User: What surface of the DUF3562 domain-containing protein from Microbacteriaceae does this nanobody cover?

Target: MDSKQEKNAVDDVVRRLEVRYADLPTGRVKSVVTECHGSLSDKPIRDFIPVLVEHAARSQLRAERDAAPFEAPHAA

Starting nanobody: QVQLQESGGGLVQPGGSLRLSCAASGSVSDRNIRGWYRQVPGKERELVATIDDDGYTTFADSARGRFTISRGNAKNTVYLQMNNLKPEDTAVYYCWSIALDPNGDLTWGQGTQVTVSS

Predicted structure:
């Protein structure tokens, strides 16, 4: 019951981030979210896991964008 | 550690509005995630709203379109604006903070009662 609610909330994270990072390869957002979610398996209070997952995944995806510039005209 | 103090709860009629405040004091991290959850007696807690350190927000489906969350200018206070309140919004509302440092401390307040009733 609680683990099903957690899975659904994490699936919602994937859906939100796929919209934001639609320019990434198919499946990249889900892969990042899944990795972030797995890294939190030892946390005892689960109500906040979707919050932590979304924050961590957003941070990682932003860092990937910054490491691979998107052809900005004045990127120097 | 961080101390959180909620305020703004009370009795309101259906369709009314309330603004909850959550003031943080003590060792407040420069980067944190803030938000609210609510507890109805006999039911599981519900995460209501979140706001990240960069202003990104999320909402529970039950709150979407009716509630907004914001930070004050100094970013130590977080607000939950609740509009079009319904009897099912009756609960104790707790604010919380997650520090975005290696310790990752989670703190929550003592709660403020919101009652939506005629």
């Amino acid at each position: 019951m609680d683990s099903k609610q957690e899975k659904n909330a994490v699936d919602d994270v994937v859906r939100r981030l796929e919209v934001r990072y639609a320019d990434l390869p198919t499946g990249r957002v889900k892969s990042v979210v899944t990795e972030c979610h797995g890294s939190l398996s030892d946390k005892p209070i689960r109500d906040f896991i979707p919050v932590l997952v979304e924050h961590a995944a957003r941070s990682q995806l932003r860092a990937e964008r910054d490491a691979a510039p998107f052809e900005a005209p004045h990127a120097a | 550690q961080v101390q959180l103090q909620e305020s703004g709860g009370g009795l309101v009629q259906p369709g009314g509005s309330l603004r909850l405040s959550c003031a943080a004091s003590g060792s407040v991290s420069d980067r944190n995630i803030r938000g609210w959850y609510r507890q109805v007696p006999g039911k599981e807690r519900e995460l209501v709203a979140t706001i990240d350190d960069d202003g990104y927000t999320t909402f529970a489906d039950s709150a979407r379109g009716r509630f907004t969350i914001s930070r004050g200018n100094a970013k130590n206070t977080v607000y939950l604006q609740m509009n079009n309140l319904k009897p099912e919004d009756t609960a104790v509302y707790y604010c919380w903070s997650i520090a975005l440092d290696p310790n990752g401390d989670l703190t929550w307040g003592q709660g403020t009662q919101v009652t939506v009733s005629s």

Expert: A largely helical face and an adjoining loop. The target presents hydrophobic I45, F48, V51 and L52, bordered by D47, E54, H55, R58 and R62. Numbering is sequential along each chain, not an antibody scheme. All structures and binding effects here are computed, not measured.

User: If we introduce D53L/L100D, should we expect the binder to improve?

Expert: No, expect a decline. In CDR2, L53 gains packing against target H55, but in CDR3, D100 nearly loses it. Trading an established hydrophobic contact for a charge may be the cost, though the mutations aren't separated.

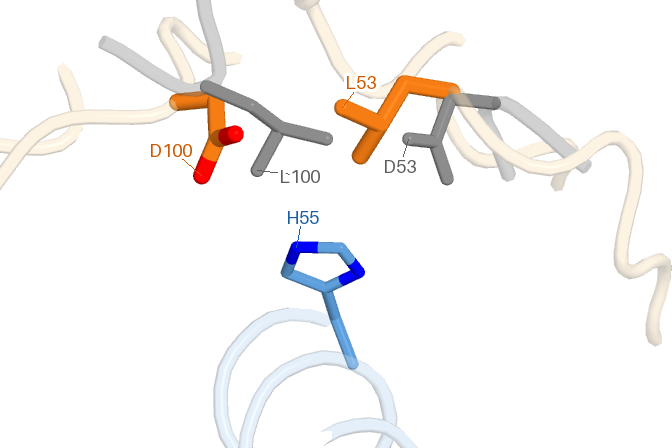
D53L/L100D near target H55, with old side chains gray, new ones orange and target residues blue. These views use one predicted model apiece and draw its polar contacts as dashes; a bond that most other predictions lack is treated as absent in the text.

User: So if I introduce Y56E, does binding go down?

Expert: Yes, predicted binding drops sharply. This CDR2 tyrosine packs against target E54 and R58 and hydrogen-bonds to E54. Glutamate gains a salt bridge to target R20 but loses both E54 contacts, apparently a poor exchange for the ring.

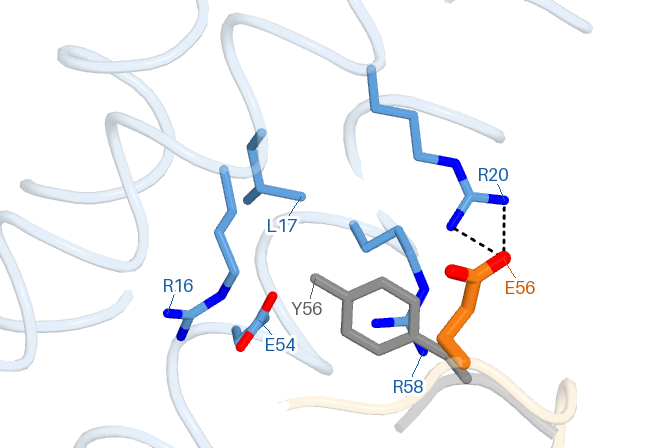
Y56E with target R20, E54 and R58.

User: Tighter or looser binding after I33S?

Expert: Looser, as modelled. I33 in CDR1 rests against target V51 and H55, while serine only grazes V51. It is probably too small and polar for this spot.

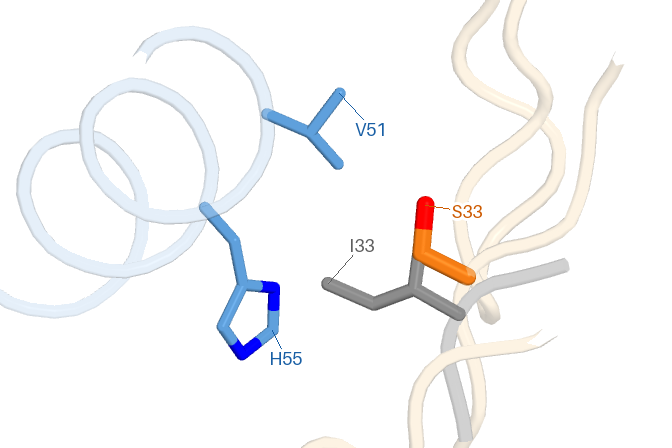
I33S with target V51 and H55.

User: Following D52I/D54Y, how does the variant compare with the parent sequence?

Expert: It is predicted to bind far worse. Both CDR2 aspartates pair with target R58; D52 also hydrogen-bonds to target H55, and D54 pairs with target R62. I52 only brushes the surface and Y54 finds no lasting contact. Binder D53 picks up both arginines, evidently without making up the loss.

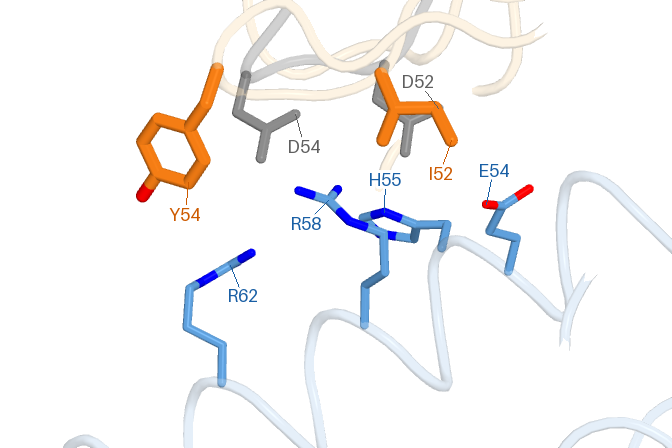
D52I/D54Y with target H55, R58 and R62.

User: Give me a call on D54H: keep, cut, or indifferent?

Expert: Cut; predicted binding worsens. Histidine leans on target R62 but loses the salt bridges to it and R58. A bulkier, mostly neutral ring seems a poor partner for these arginines.

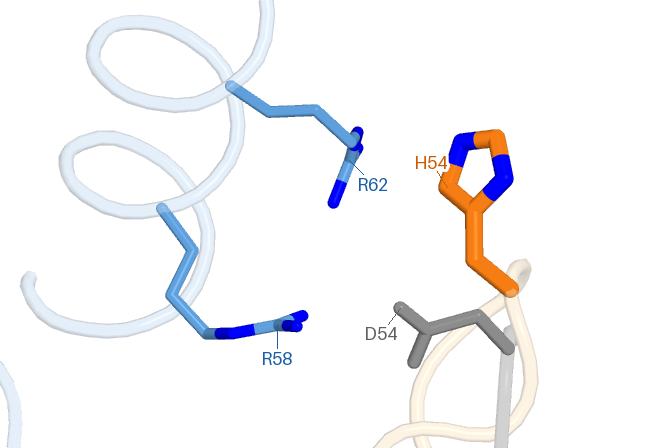
D54H with target R58 and R62.

User: Would you expect L106V to help the binder engage the target?

Expert: Yes, it should help, so it joins the parent sequence. In CDR3, the shorter valine keeps target F48 but lets go of I45. Binder Y37 gains a hydrogen bond to the target's D47 backbone and I98 reaches target V51, while binder L47 leaves F48. The gain may come from this resettling, since the local contacts don't explain it.

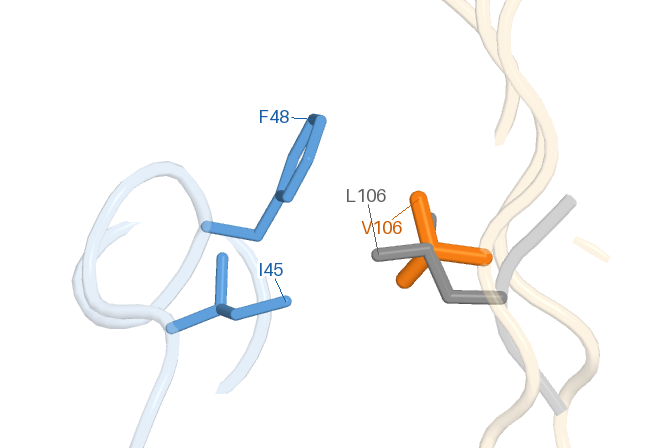
L106V with target I45 and F48.

User: Should we expect an improvement from Y56F/T58Y?

Expert: No, expect a large decline. F56 keeps target R58 but loses R20 and E54, including the hydrogen bond. Nearby in CDR2, Y58 packs against target R16, as threonine does.

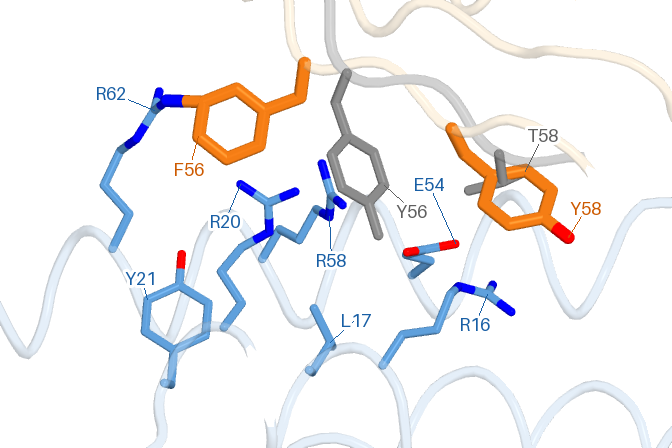
Y56F/T58Y with target R16, R20, E54 and R58.

User: And with Y56F alone, does binding go down?

Expert: Yes, it drops in the prediction, though less. The ring still lies against target E54 and R58, but loses R20 and has no hydroxyl to bond with E54. That bond seems to matter here.

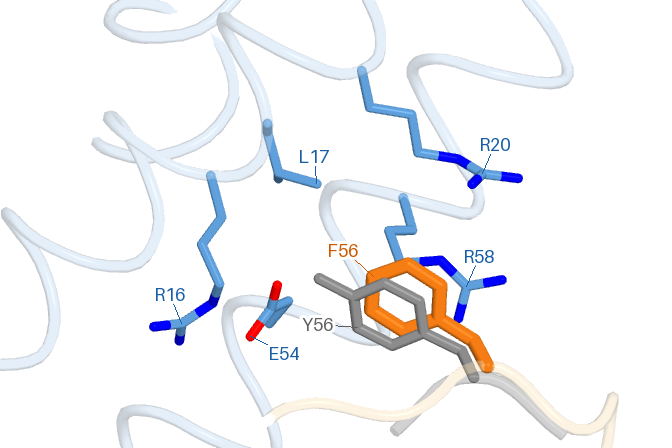
Y56F with target R20, E54 and R58.

User: Tighter or looser after T58Y alone?

Expert: Looser, by prediction. Both side chains touch target R16, so the contacts don't explain it. Each mutation hurts alone, consistent with the pair's larger decline.

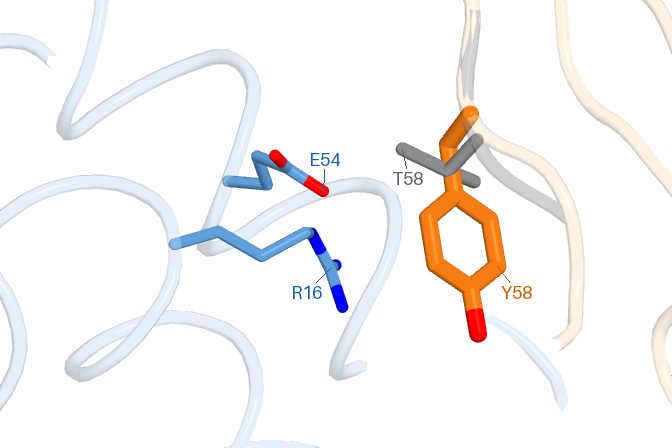
T58Y with target R16 and E54.

User: How does T50W/G104L compare with the parent sequence?

Expert: It is predicted to bind better, and both mutations carry forward. In CDR2, T50 hardly reaches target V51, whereas tryptophan covers V51, E54 and H55. In CDR3, G104 has no stable contact, whereas leucine meets target K43, I45 and L52. Both plausibly bury more surface, so neither gets sole credit.

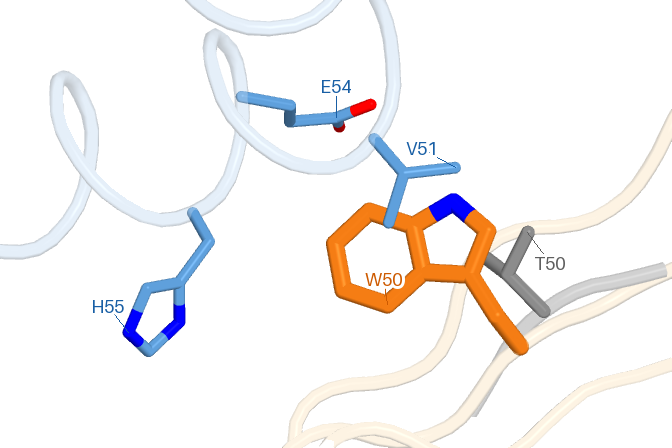
T50W with target V51, E54 and H55.

User: Keep, cut, or indifferent on D52N/D53E?

Expert: Indifferent; predicted binding is flat, so the parent sequence stays. N52 gives up the salt bridge to target R58 but retains the packing and hydrogen bond with target H55. E53, like aspartate, only skims H55. Charge at binder position 52 looks dispensable here.

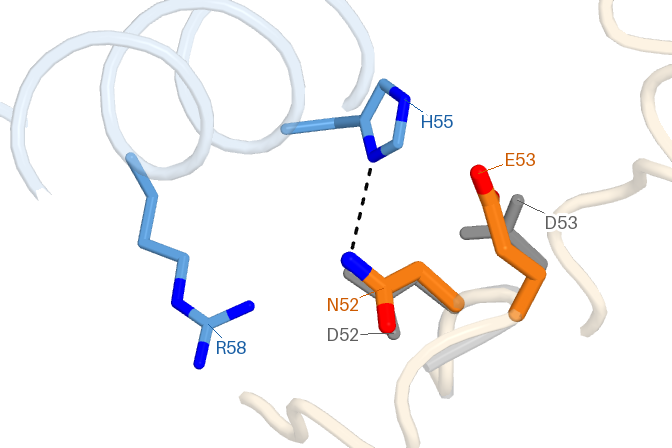
D52N/D53E with target H55 and R58.

User: Would D54G/W96F help engagement?

Expert: No, it should hinder it. Glycine loses the salt bridges to target R58 and R62, and binder D52 loses its own to R58. In CDR3, the smaller F96 holds target F48 but no longer reaches V51. Either mutation could be responsible.

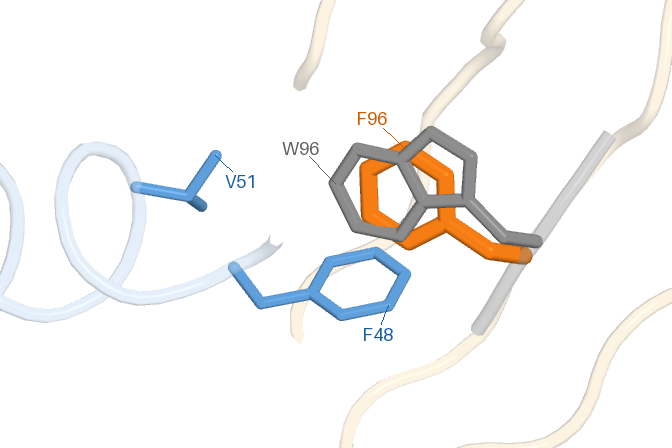
W96F with target F48 and V51.

User: If we introduce D53E/D54S, should the binder improve?

Expert: No, expect no meaningful change, and neither is kept. Serine replaces two salt bridges with a hydrogen bond to target R58. E53 now packs and hydrogen-bonds with target H55, while binder D52 loses its bond there. The new polar contacts may offset the losses.

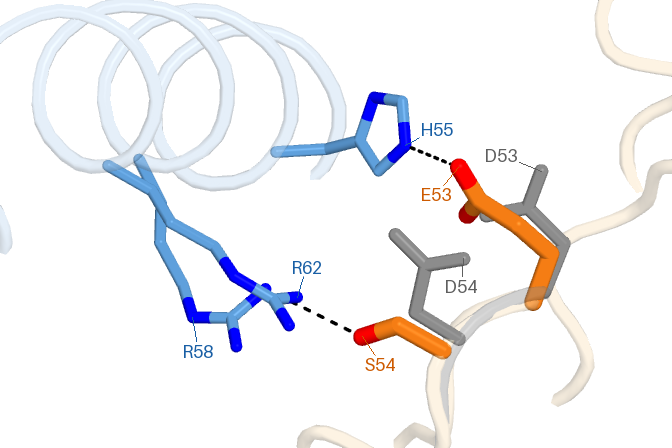
D53E/D54S with target H55, R58 and R62.

User: So if I introduce Y56L/T58D, does binding go down?

Expert: Yes, modelled binding drops. L56 keeps target R58 but loses R20 and E54. D58, replacing a marginal threonine contact, forms a salt bridge with target R16 but sits near the negative E54. The missing ring and charge repulsion may both contribute.

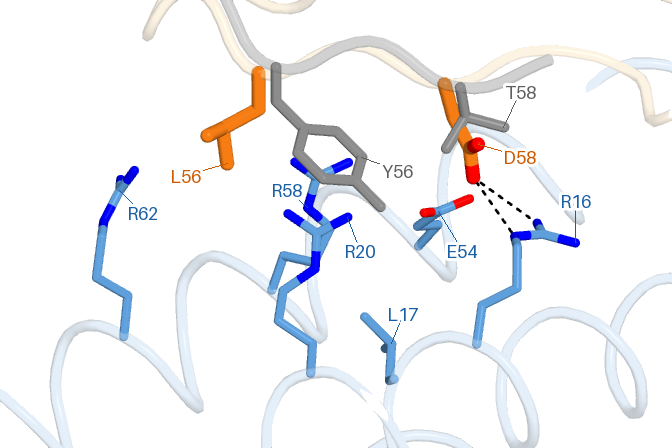
Y56L/T58D with target R16, R20, E54 and R58.

User: Tighter or looser after Y56F/T58Q?

Expert: Tighter, as predicted, and both enter the parent sequence. F56 packs against target E54 and R58, again without the hydrogen bond. Q58 reaches beyond threonine to pack against target R16 and E54 and hydrogen-bond to E54, though binder D54 loses its bridge to target R58. Y56F alone hurts an earlier parent sequence, so glutamine plausibly takes over the hydroxyl's role, but T58Q isn't tested alone.

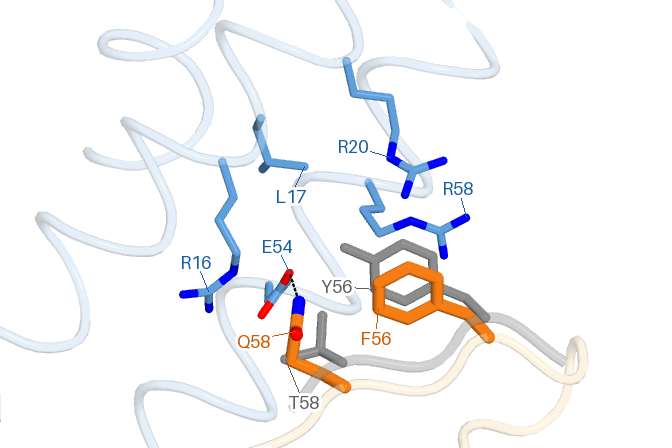
Y56F/T58Q with target R16, E54 and R58.

User: How does I33L/V106P compare with the parent sequence?

Expert: It is predicted to bind worse. L33 keeps target H55 but loses V51. P106 touches target I45 and F48, as valine does, yet binder L104 loses target K43 and I45. Leucine's different branching or proline's constraint on CDR3 could be the cause.

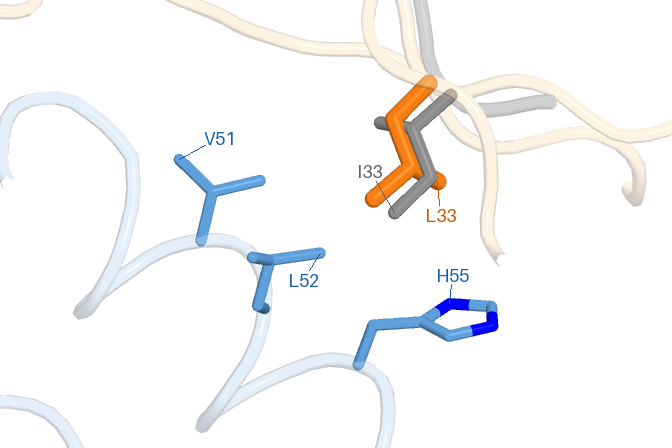
I33L with target V51, L52 and H55.

User: Which design comes out best overall?

Expert: T50W/Y56F/T58Q/G104L/L106V, predicted to bind far better than the start, with a confidently modelled interface.

Final nanobody: QVQLQESGGGLVQPGGSLRLSCAASGSVSDRNIRGWYRQVPGKERELVAWIDDDGFTQFADSARGRFTISRGNAKNTVYLQMNNLKPEDTAVYYCWSIALDPNLDVTWGQGTQVTVSS

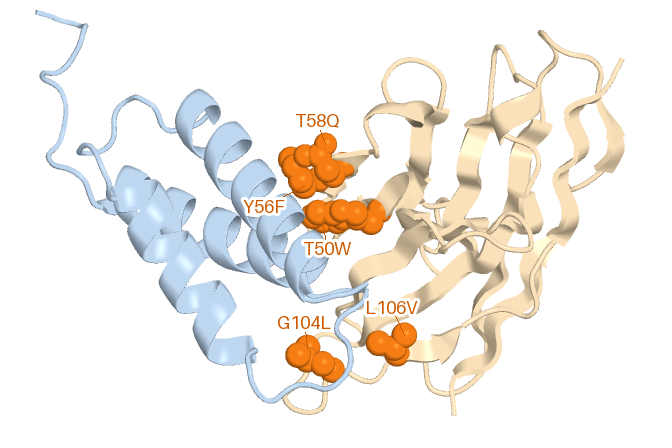
The final complex, with the target pale blue, the binder pale orange and side chains that differ from the start as orange spheres.

User: What does this target want from a binder?

Expert: The predictions favor hydrophobic cover over target I45, F48, V51, L52 and H55, supplied by binder I33, W50, W96, I98, L100, L104 and V106. At the polar edge, they favor an aromatic ring at binder position 56 and a hydrogen-bond donor for target E54, from either Y56 or Q58. Small polar side chains suit binder positions 52 and 54, facing target H55, R58 and R62: aspartate serves, and asparagine at 52 or serine at 54 is tolerated alongside D53E. Binder Y37 and R45 hold target D47 throughout the final design's framework contact, though neither is varied.

The predictions argue against shrinking I33, losing the ring at binder position 56, or placing bulky rings at binder positions 54 and 58. They also caution against trading good packing for a new salt bridge.